Q: The target is an AbrB/MazE/SpoVT family DNA-binding domain protein from Thermoprotei, with this sequence: MKQKVLKEKRIRIRYSSAKPGQILINPSLAKELGIGEKAEIVVAGKKKFVFSVVLEDSVPSNAVYANTDFMKENGVADNSIATLRSA

The starting design is a 68-residue minibinder: PSEREARRILRRYGISLRLIDRLRAARGDAAARRRVTNEVDDAYLERFGSLPYSAFAEMQRAVRRMLQ

Predicted complex (target, then binder):
């Protein structure tokens, strides 16, 4: 049985003090996309990333916060547009 | 797309032609171009971020056409 296609959204990745392996996501955005414990981030020209989700009210609903050093190491610039979906 | 088609696409996605004028005015200034490009992308994301990626790509192609 094929799984249904999950909702996704283009969002900005912002550098933050979030821990490596985690992303901070607005609770409303997580609910909109059906995101639970893990989320997938796809950046054009880069590989797919899977992160543990931390829900945080202060995160704008059009962005996610990710660890600065982790993103730099992976060649993802601050404010990059990426696709977010449930993993 | 033709220039006429590009204008229609930008209107569909709520991208002001003033932003295009500002991109043209920022020619040769990489920092200014980046700032205005971010404004264009933010305007798109505000209302259309949940559309398929192809819609975002369509908007980006229309912007590039207007800058020729």
């Amino acid at each position: 049985m094929k799984q249904k296609v999950l909702k996704e959204k283009r969002i900005r990745i912002r550098y933050s003090s979030a821990k490596p392996g985690q992303i901070l996501i607005n609770p409303s955005l997580a609910k909109e996309l059906g995101i639970g414990e893990k989320a997938e981030i796809v950046v054009a020209g880069k590989k797919k990333f899977v992160f543990s989700v931390v829900l945080e009210d202060s995160v704008p609903s059009n962005a996610v916060y990710a660890n600065t050093d982790f993103m730099k190491e992976n060649g993802v610039a601050d404010n990059s547009i990426a696709t977010l979906r449930s993993a | 797309p033709s220039e006429r088609e590009a204008r229609r696409i930008l209107r569909r996605y709520g991208i002001s032609l003033r932003l295009i004028d500002r991109l043209r005015a920022a020619r040769g200034d990489a920092a200014a171009r980046r700032r205005v490009t971010n404004e264009v992308d933010d305007a798109y994301l505000e209302r259309f971020g949940s559309l398929p990626y192809s819609a975002f790509a369509e908007m980006q192609r229309a912007v590039r056409r207007m800058l020729q």

How does it sit on the target?

A: It uses its third and fourth helices and the loop between them. On helix 3, N38 makes a backbone hydrogen bond with the target's R12, D42 forms a salt bridge with that arginine, D41 rests on target I81, and L45 lies against target R10, R12 and I81. In the loop, G49 and L51 make backbone hydrogen bonds with R10, while S50 hydrogen-bonds to target E32. From helix 4, Y53 leans on R10 and F56 on I81.

All structures and binding outcomes here are predictions from a modeled interface, not measurements. Each mutant is compared with the template, the best design so far.

Q: What happens with D to S at position 41 and S to A at position 50?

A: Predicted binding is weaker, and the mutant has no reliable placement on the target. Serine offers target I81 less surface than D41 does, and alanine lacks the hydroxyl for a hydrogen bond to target E32. Either could matter.

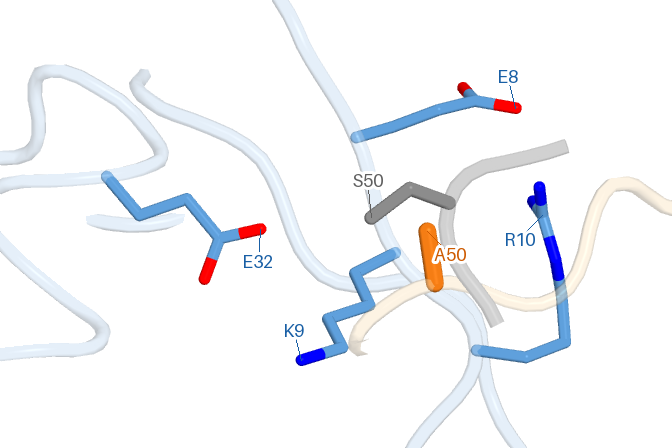
S to A at position 50, overlaid on the template's pose near target E8, K9, R10 and E32, with the old side chain gray, the new one orange and target residues blue. Each close-up shows one of several predicted models, with close polar atoms joined by dashes; some don't hold up in repeat predictions, and the text doesn't count them.

Q: And D to S at position 29, with Y to F at position 44?

A: Computed binding goes down, and the pose becomes uncertain. Neither D29, in a loop, nor Y44, on helix 3, touches the target consistently, so the contacts do not explain this.

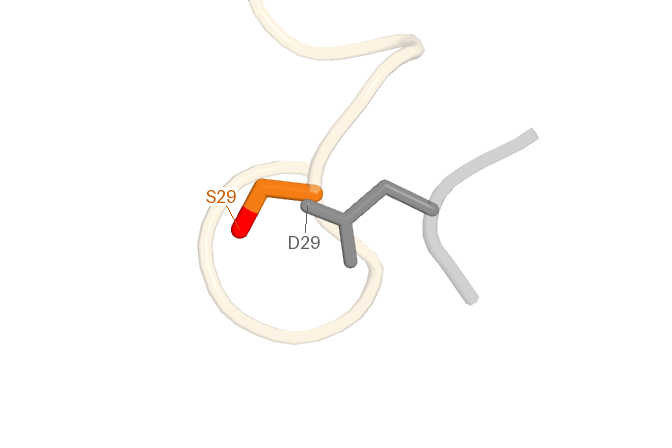
D to S at position 29, with no target residue near enough to draw.

Q: What about L to F at position 45 and F to E at position 56?

A: This mutant is a poorer predicted binder, with no dependable pose. Both original side chains cover target I81. A rigid ring may fit badly in the space L45 fills, while glutamate puts a charge beside a hydrophobic residue.

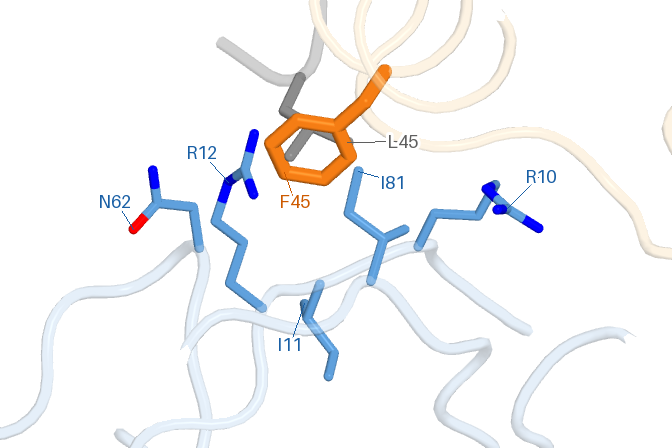
L to F at position 45, among target R10, I11, R12, N62 and I81.

Q: How do D to H at position 42 and Y to E at position 53 fare?

A: Predicted affinity falls, and the binder's position is unresolved. Histidine lacks the negative charge that pairs D42 with target R12, and glutamate lacks the ring that Y53 lays against target R10. Their separate effects are unknown.

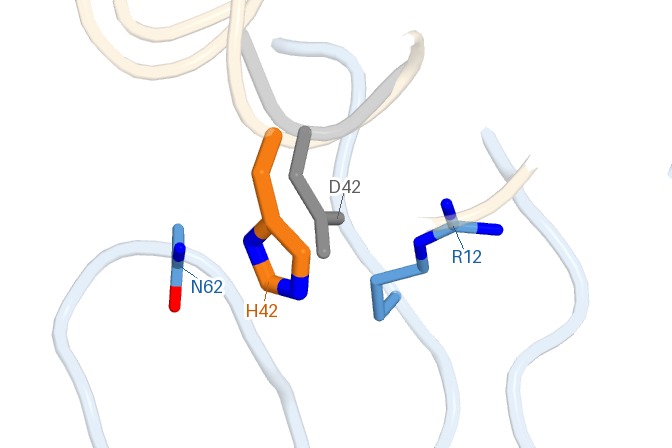
D to H at position 42, overlaid on the template's pose beside target R12 and N62.

Q: What does F to E at position 56 do alone?

A: It is predicted to diminish binding, again leaving no clear pose. Trading the ring on target I81 for a carboxylate probably costs hydrophobic contact. This change could therefore account for the earlier loss without any contribution from F45.

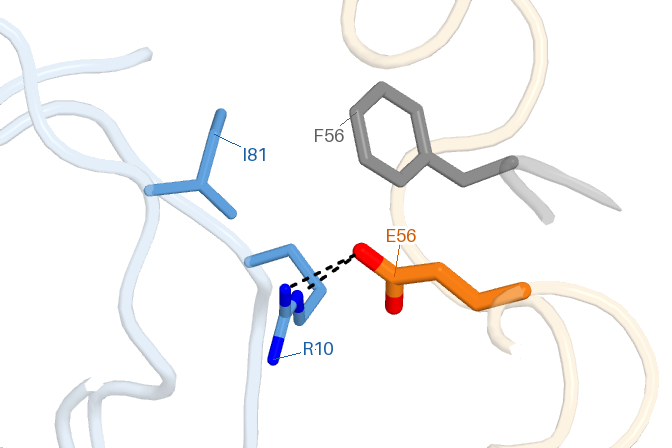
F to E at position 56, next to target R10 and I81.

Q: Suppose N goes to D at position 38 and G to D at position 49?

A: The result is weaker predicted binding and an unsettled pose. The original residues make backbone hydrogen bonds with target R12 and R10, respectively. Acids might seem natural partners for arginines, but such bonds depend more on local geometry than on side-chain charge.

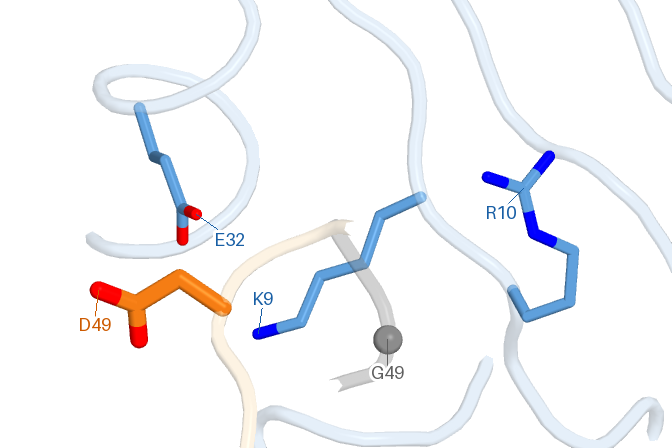
G to D at position 49, overlaid on the template's pose near target K9, R10 and E32.

Q: And G to D at position 49 by itself?

A: Computed binding drops here too, with no trustworthy placement. G49 pairs backbone to backbone with target R10, and aspartate's size or charge may disturb that close approach. The effect of D38 remains open.

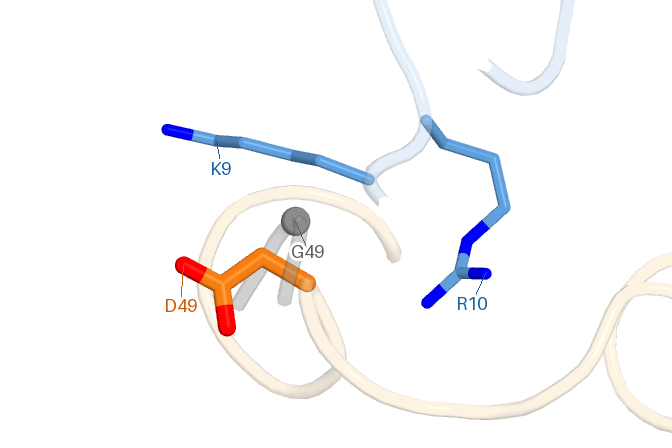
G to D at position 49, beside target K9 and R10.

Q: What follows from L to P at position 45?

A: Predicted affinity falls, and no convincing pose emerges. Proline cannot donate the backbone hydrogen bond a helix needs, so it may distort helix 3 while also giving up leucine's reach to target R10, R12 and I81.

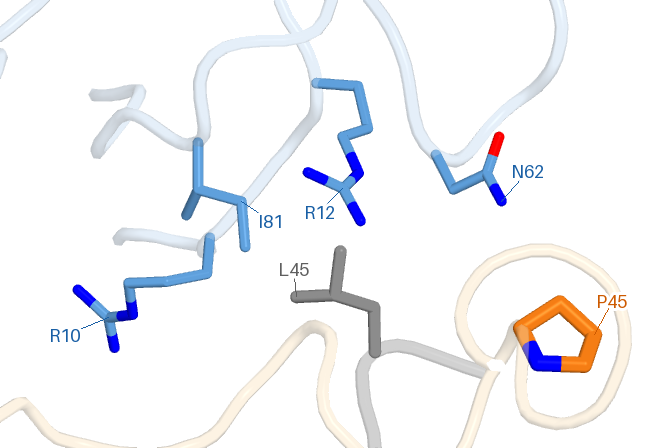
L to P at position 45, overlaid on the template's pose among target R10, R12, N62 and I81.

Q: How about G to Y at position 49 and L to Y at position 51?

A: The pair makes a poorer predicted binder whose docking is uncertain. Both positions hold target R10 through backbone hydrogen bonds. Bulky rings may crowd this loop, though the effect cannot be assigned to either tyrosine.

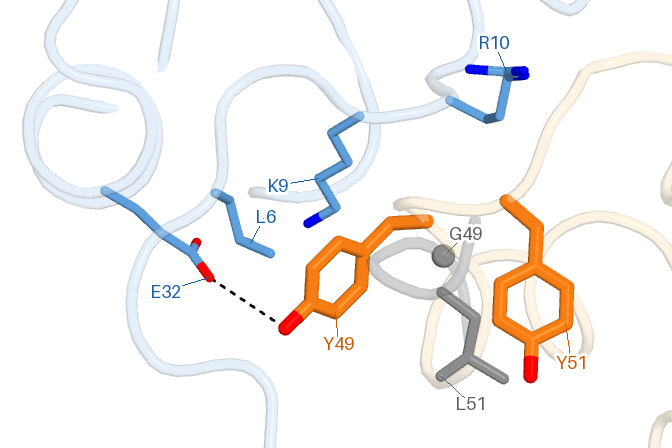
G to Y at position 49 and L to Y at position 51, near target L6, K9, R10 and E32.

Q: What about G to S at position 49 and Q to K at position 60?

A: Predicted binding is much stronger, and this mutant becomes the template. S49 keeps the backbone pairing with target R10 and adds contact with target K9, suggesting that a small, neutral side chain fits here. Position 60, on helix 4, makes no lasting target contact before or after. Serine is the likelier cause, but neither change is tested alone.

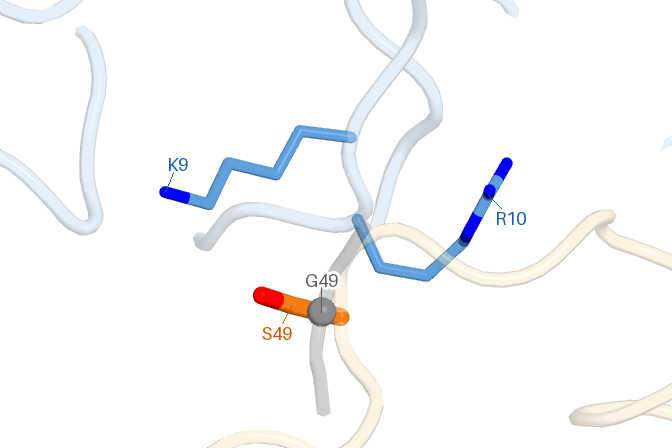
G to S at position 49, beside target K9 and R10.

Q: On that template, what do L to M at position 45 and F to V at position 56 do?

A: Computed binding goes down sharply, and the pose is no longer reliable. Both replacements are hydrophobic, but methionine is more flexible than leucine and valine much shorter than phenylalanine. Covering target I81 seems to depend on shape as well.

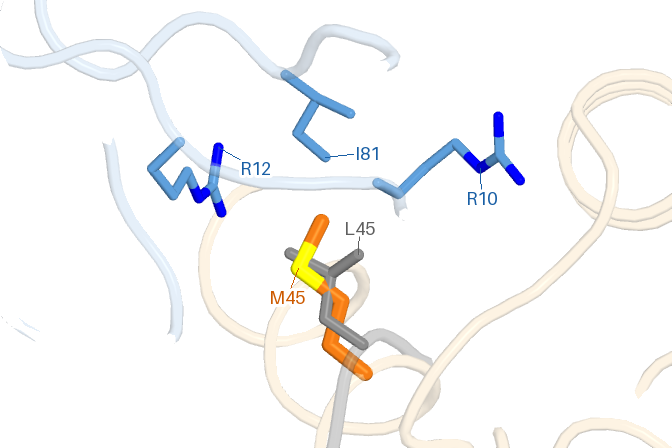
L to M at position 45, overlaid on the template's pose near target R10, R12 and I81.

Q: And D to F at position 41, with L to H at position 51?

A: Predicted affinity rises, so both changes are carried forward. Position 41 still rests on target I81, now with a nonpolar ring that plausibly suits it better than an acid. H51 preserves the backbone hydrogen bond to target R10. Elsewhere, the binder's N38 gains a hydrogen bond to target R12, and S49 loses touch with target K9. The credit belongs to the pair.

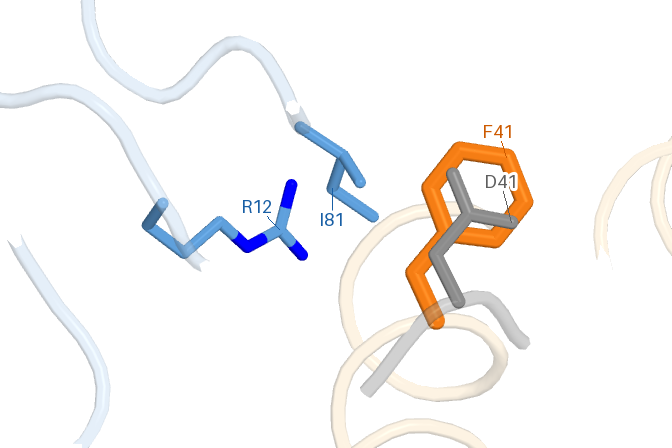
D to F at position 41, next to target R12 and I81.

Q: What comes of F to Y at position 56?

A: It is predicted to boost binding, and Y56 joins the template. F56 by now lies against both target R10 and I81, and tyrosine does the same. S49 regains its contact with K9, while N38 loses its newly gained bond. The hydroxyl may suit the polar surroundings of R10, but it shows no hydrogen bond of its own, so the reason is unclear.

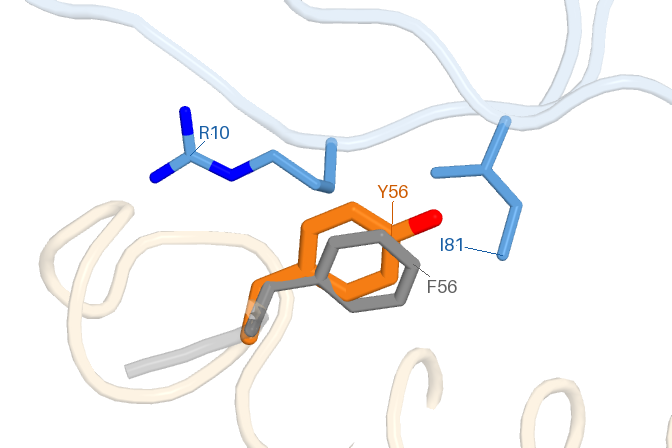
F to Y at position 56, beside target R10 and I81.

Q: What about S to M at position 50 and Y to R at position 53?

A: This is a far poorer predicted binder, lacking a credible pose. In the template, S50 only grazes target E8, K9 and E32, while Y53 lies on target R10. Methionine may crowd the loop, and arginine brings positive charge toward another arginine.

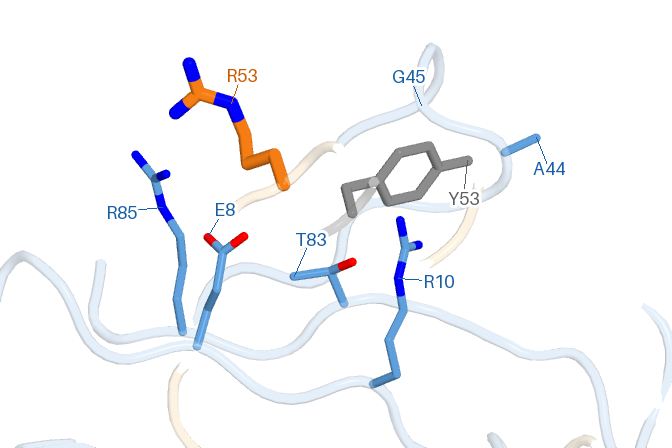
Y to R at position 53, among target E8, R10, A44, G45, T83 and R85.

Q: And S to T at position 50, with the same Y to R at position 53?

A: Predicted affinity falls steeply, though this mutant does have a pose. T50 settles against target K9. R53 forms a salt bridge with target E8, but sits close to the positive charges of target R10 and R85. Repulsion and the lost ring probably outweigh that bridge. R53 is the common suspect in both mutants, although it is never isolated.

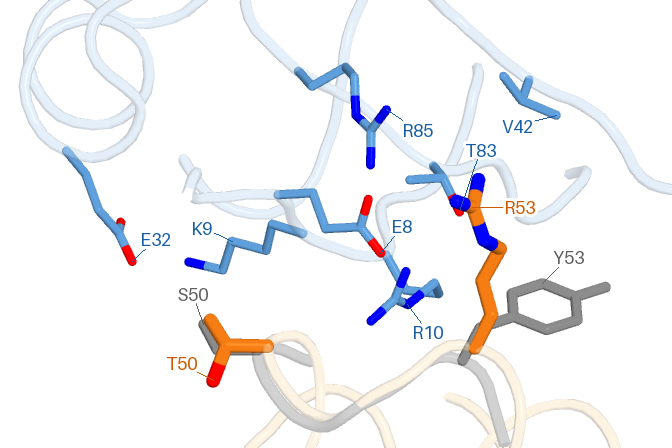
Y to R at position 53 and S to T at position 50, with target residues including E8, K9, R10 and R85.

Q: How do D to E at position 42 and Y to F at position 56 compare?

A: Predicted binding is much weaker, despite unchanged partners. E42 still forms the salt bridge with target R12, and F56 still meets target R10 and I81. Returning to phenylalanine undoes an earlier gain, and the longer acid may add strain, but the contacts alone do not explain so large a drop.

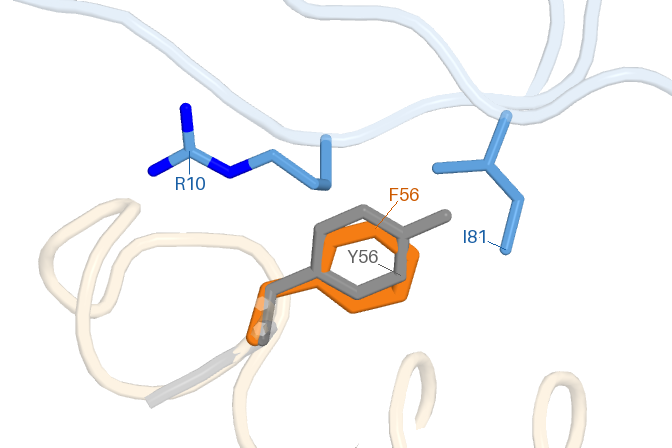
Y to F at position 56, next to target R10 and I81.

Q: What does S to W at position 49 do?

A: Computed binding goes down greatly, with no well-defined pose. Tryptophan is probably too large for the spot where serine touches target K9 and pairs with the backbone of R10, consistent with the earlier mutant carrying tyrosine here.

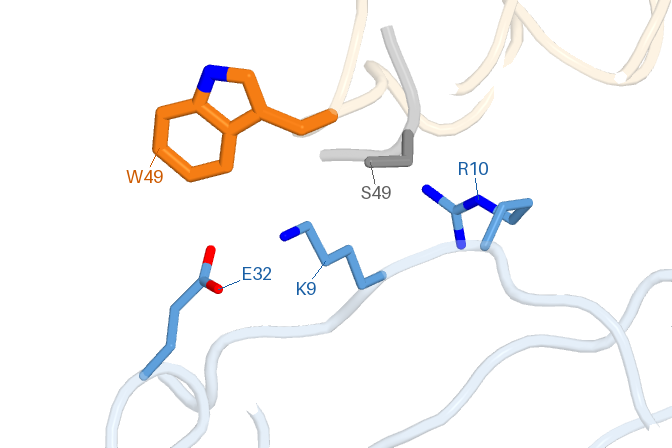
S to W at position 49, overlaid on the template's pose near target K9, R10 and E32.

Q: Which design is best overall?

A: The one carrying F41, S49, H51, Y56 and K60. Its predicted binding is far stronger than the starting design's, and its interface is modeled with confidence. Its sequence is: PSEREARRILRRYGISLRLIDRLRAARGDAAARRRVTNEVFDAYLERFSSHPYSAYAEMKRAVRRMLQ

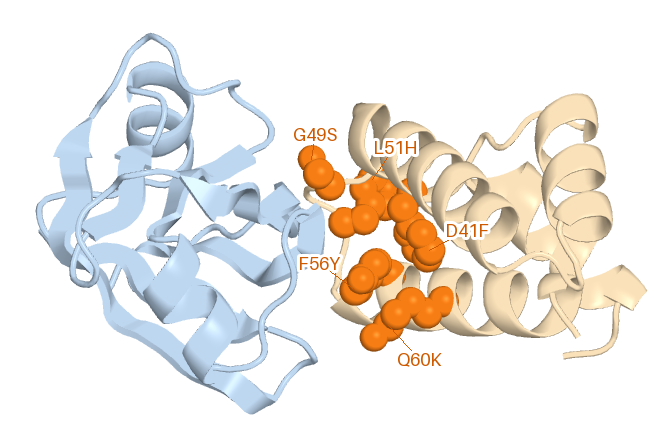
The final complex, with the target pale blue, the binder pale orange and side chains that differ from the start as orange spheres.

Q: What does this target want from a binder?

A: The predictions favor a binder built around the target's strand residues R10, R12 and I81. Over I81 they favor well-fitted hydrophobic surface from the binder's F41, L45 and Y56, with tyrosine preferred to phenylalanine at 56. Target R12 is met by the short acid D42 and a backbone hydrogen bond with N38. Target R10 takes backbone hydrogen bonds from S49 and H51 and contact with the rings of Y53 and Y56, while the small, neutral S49 also reaches target K9.

The clearest things to avoid are aspartate or a bulky ring at 49, proline at 45 and glutamate at 56. Paired changes also argue against a charge at 53, a shorter side chain at 56, and replacing L45 or D42, even with a close chemical relative.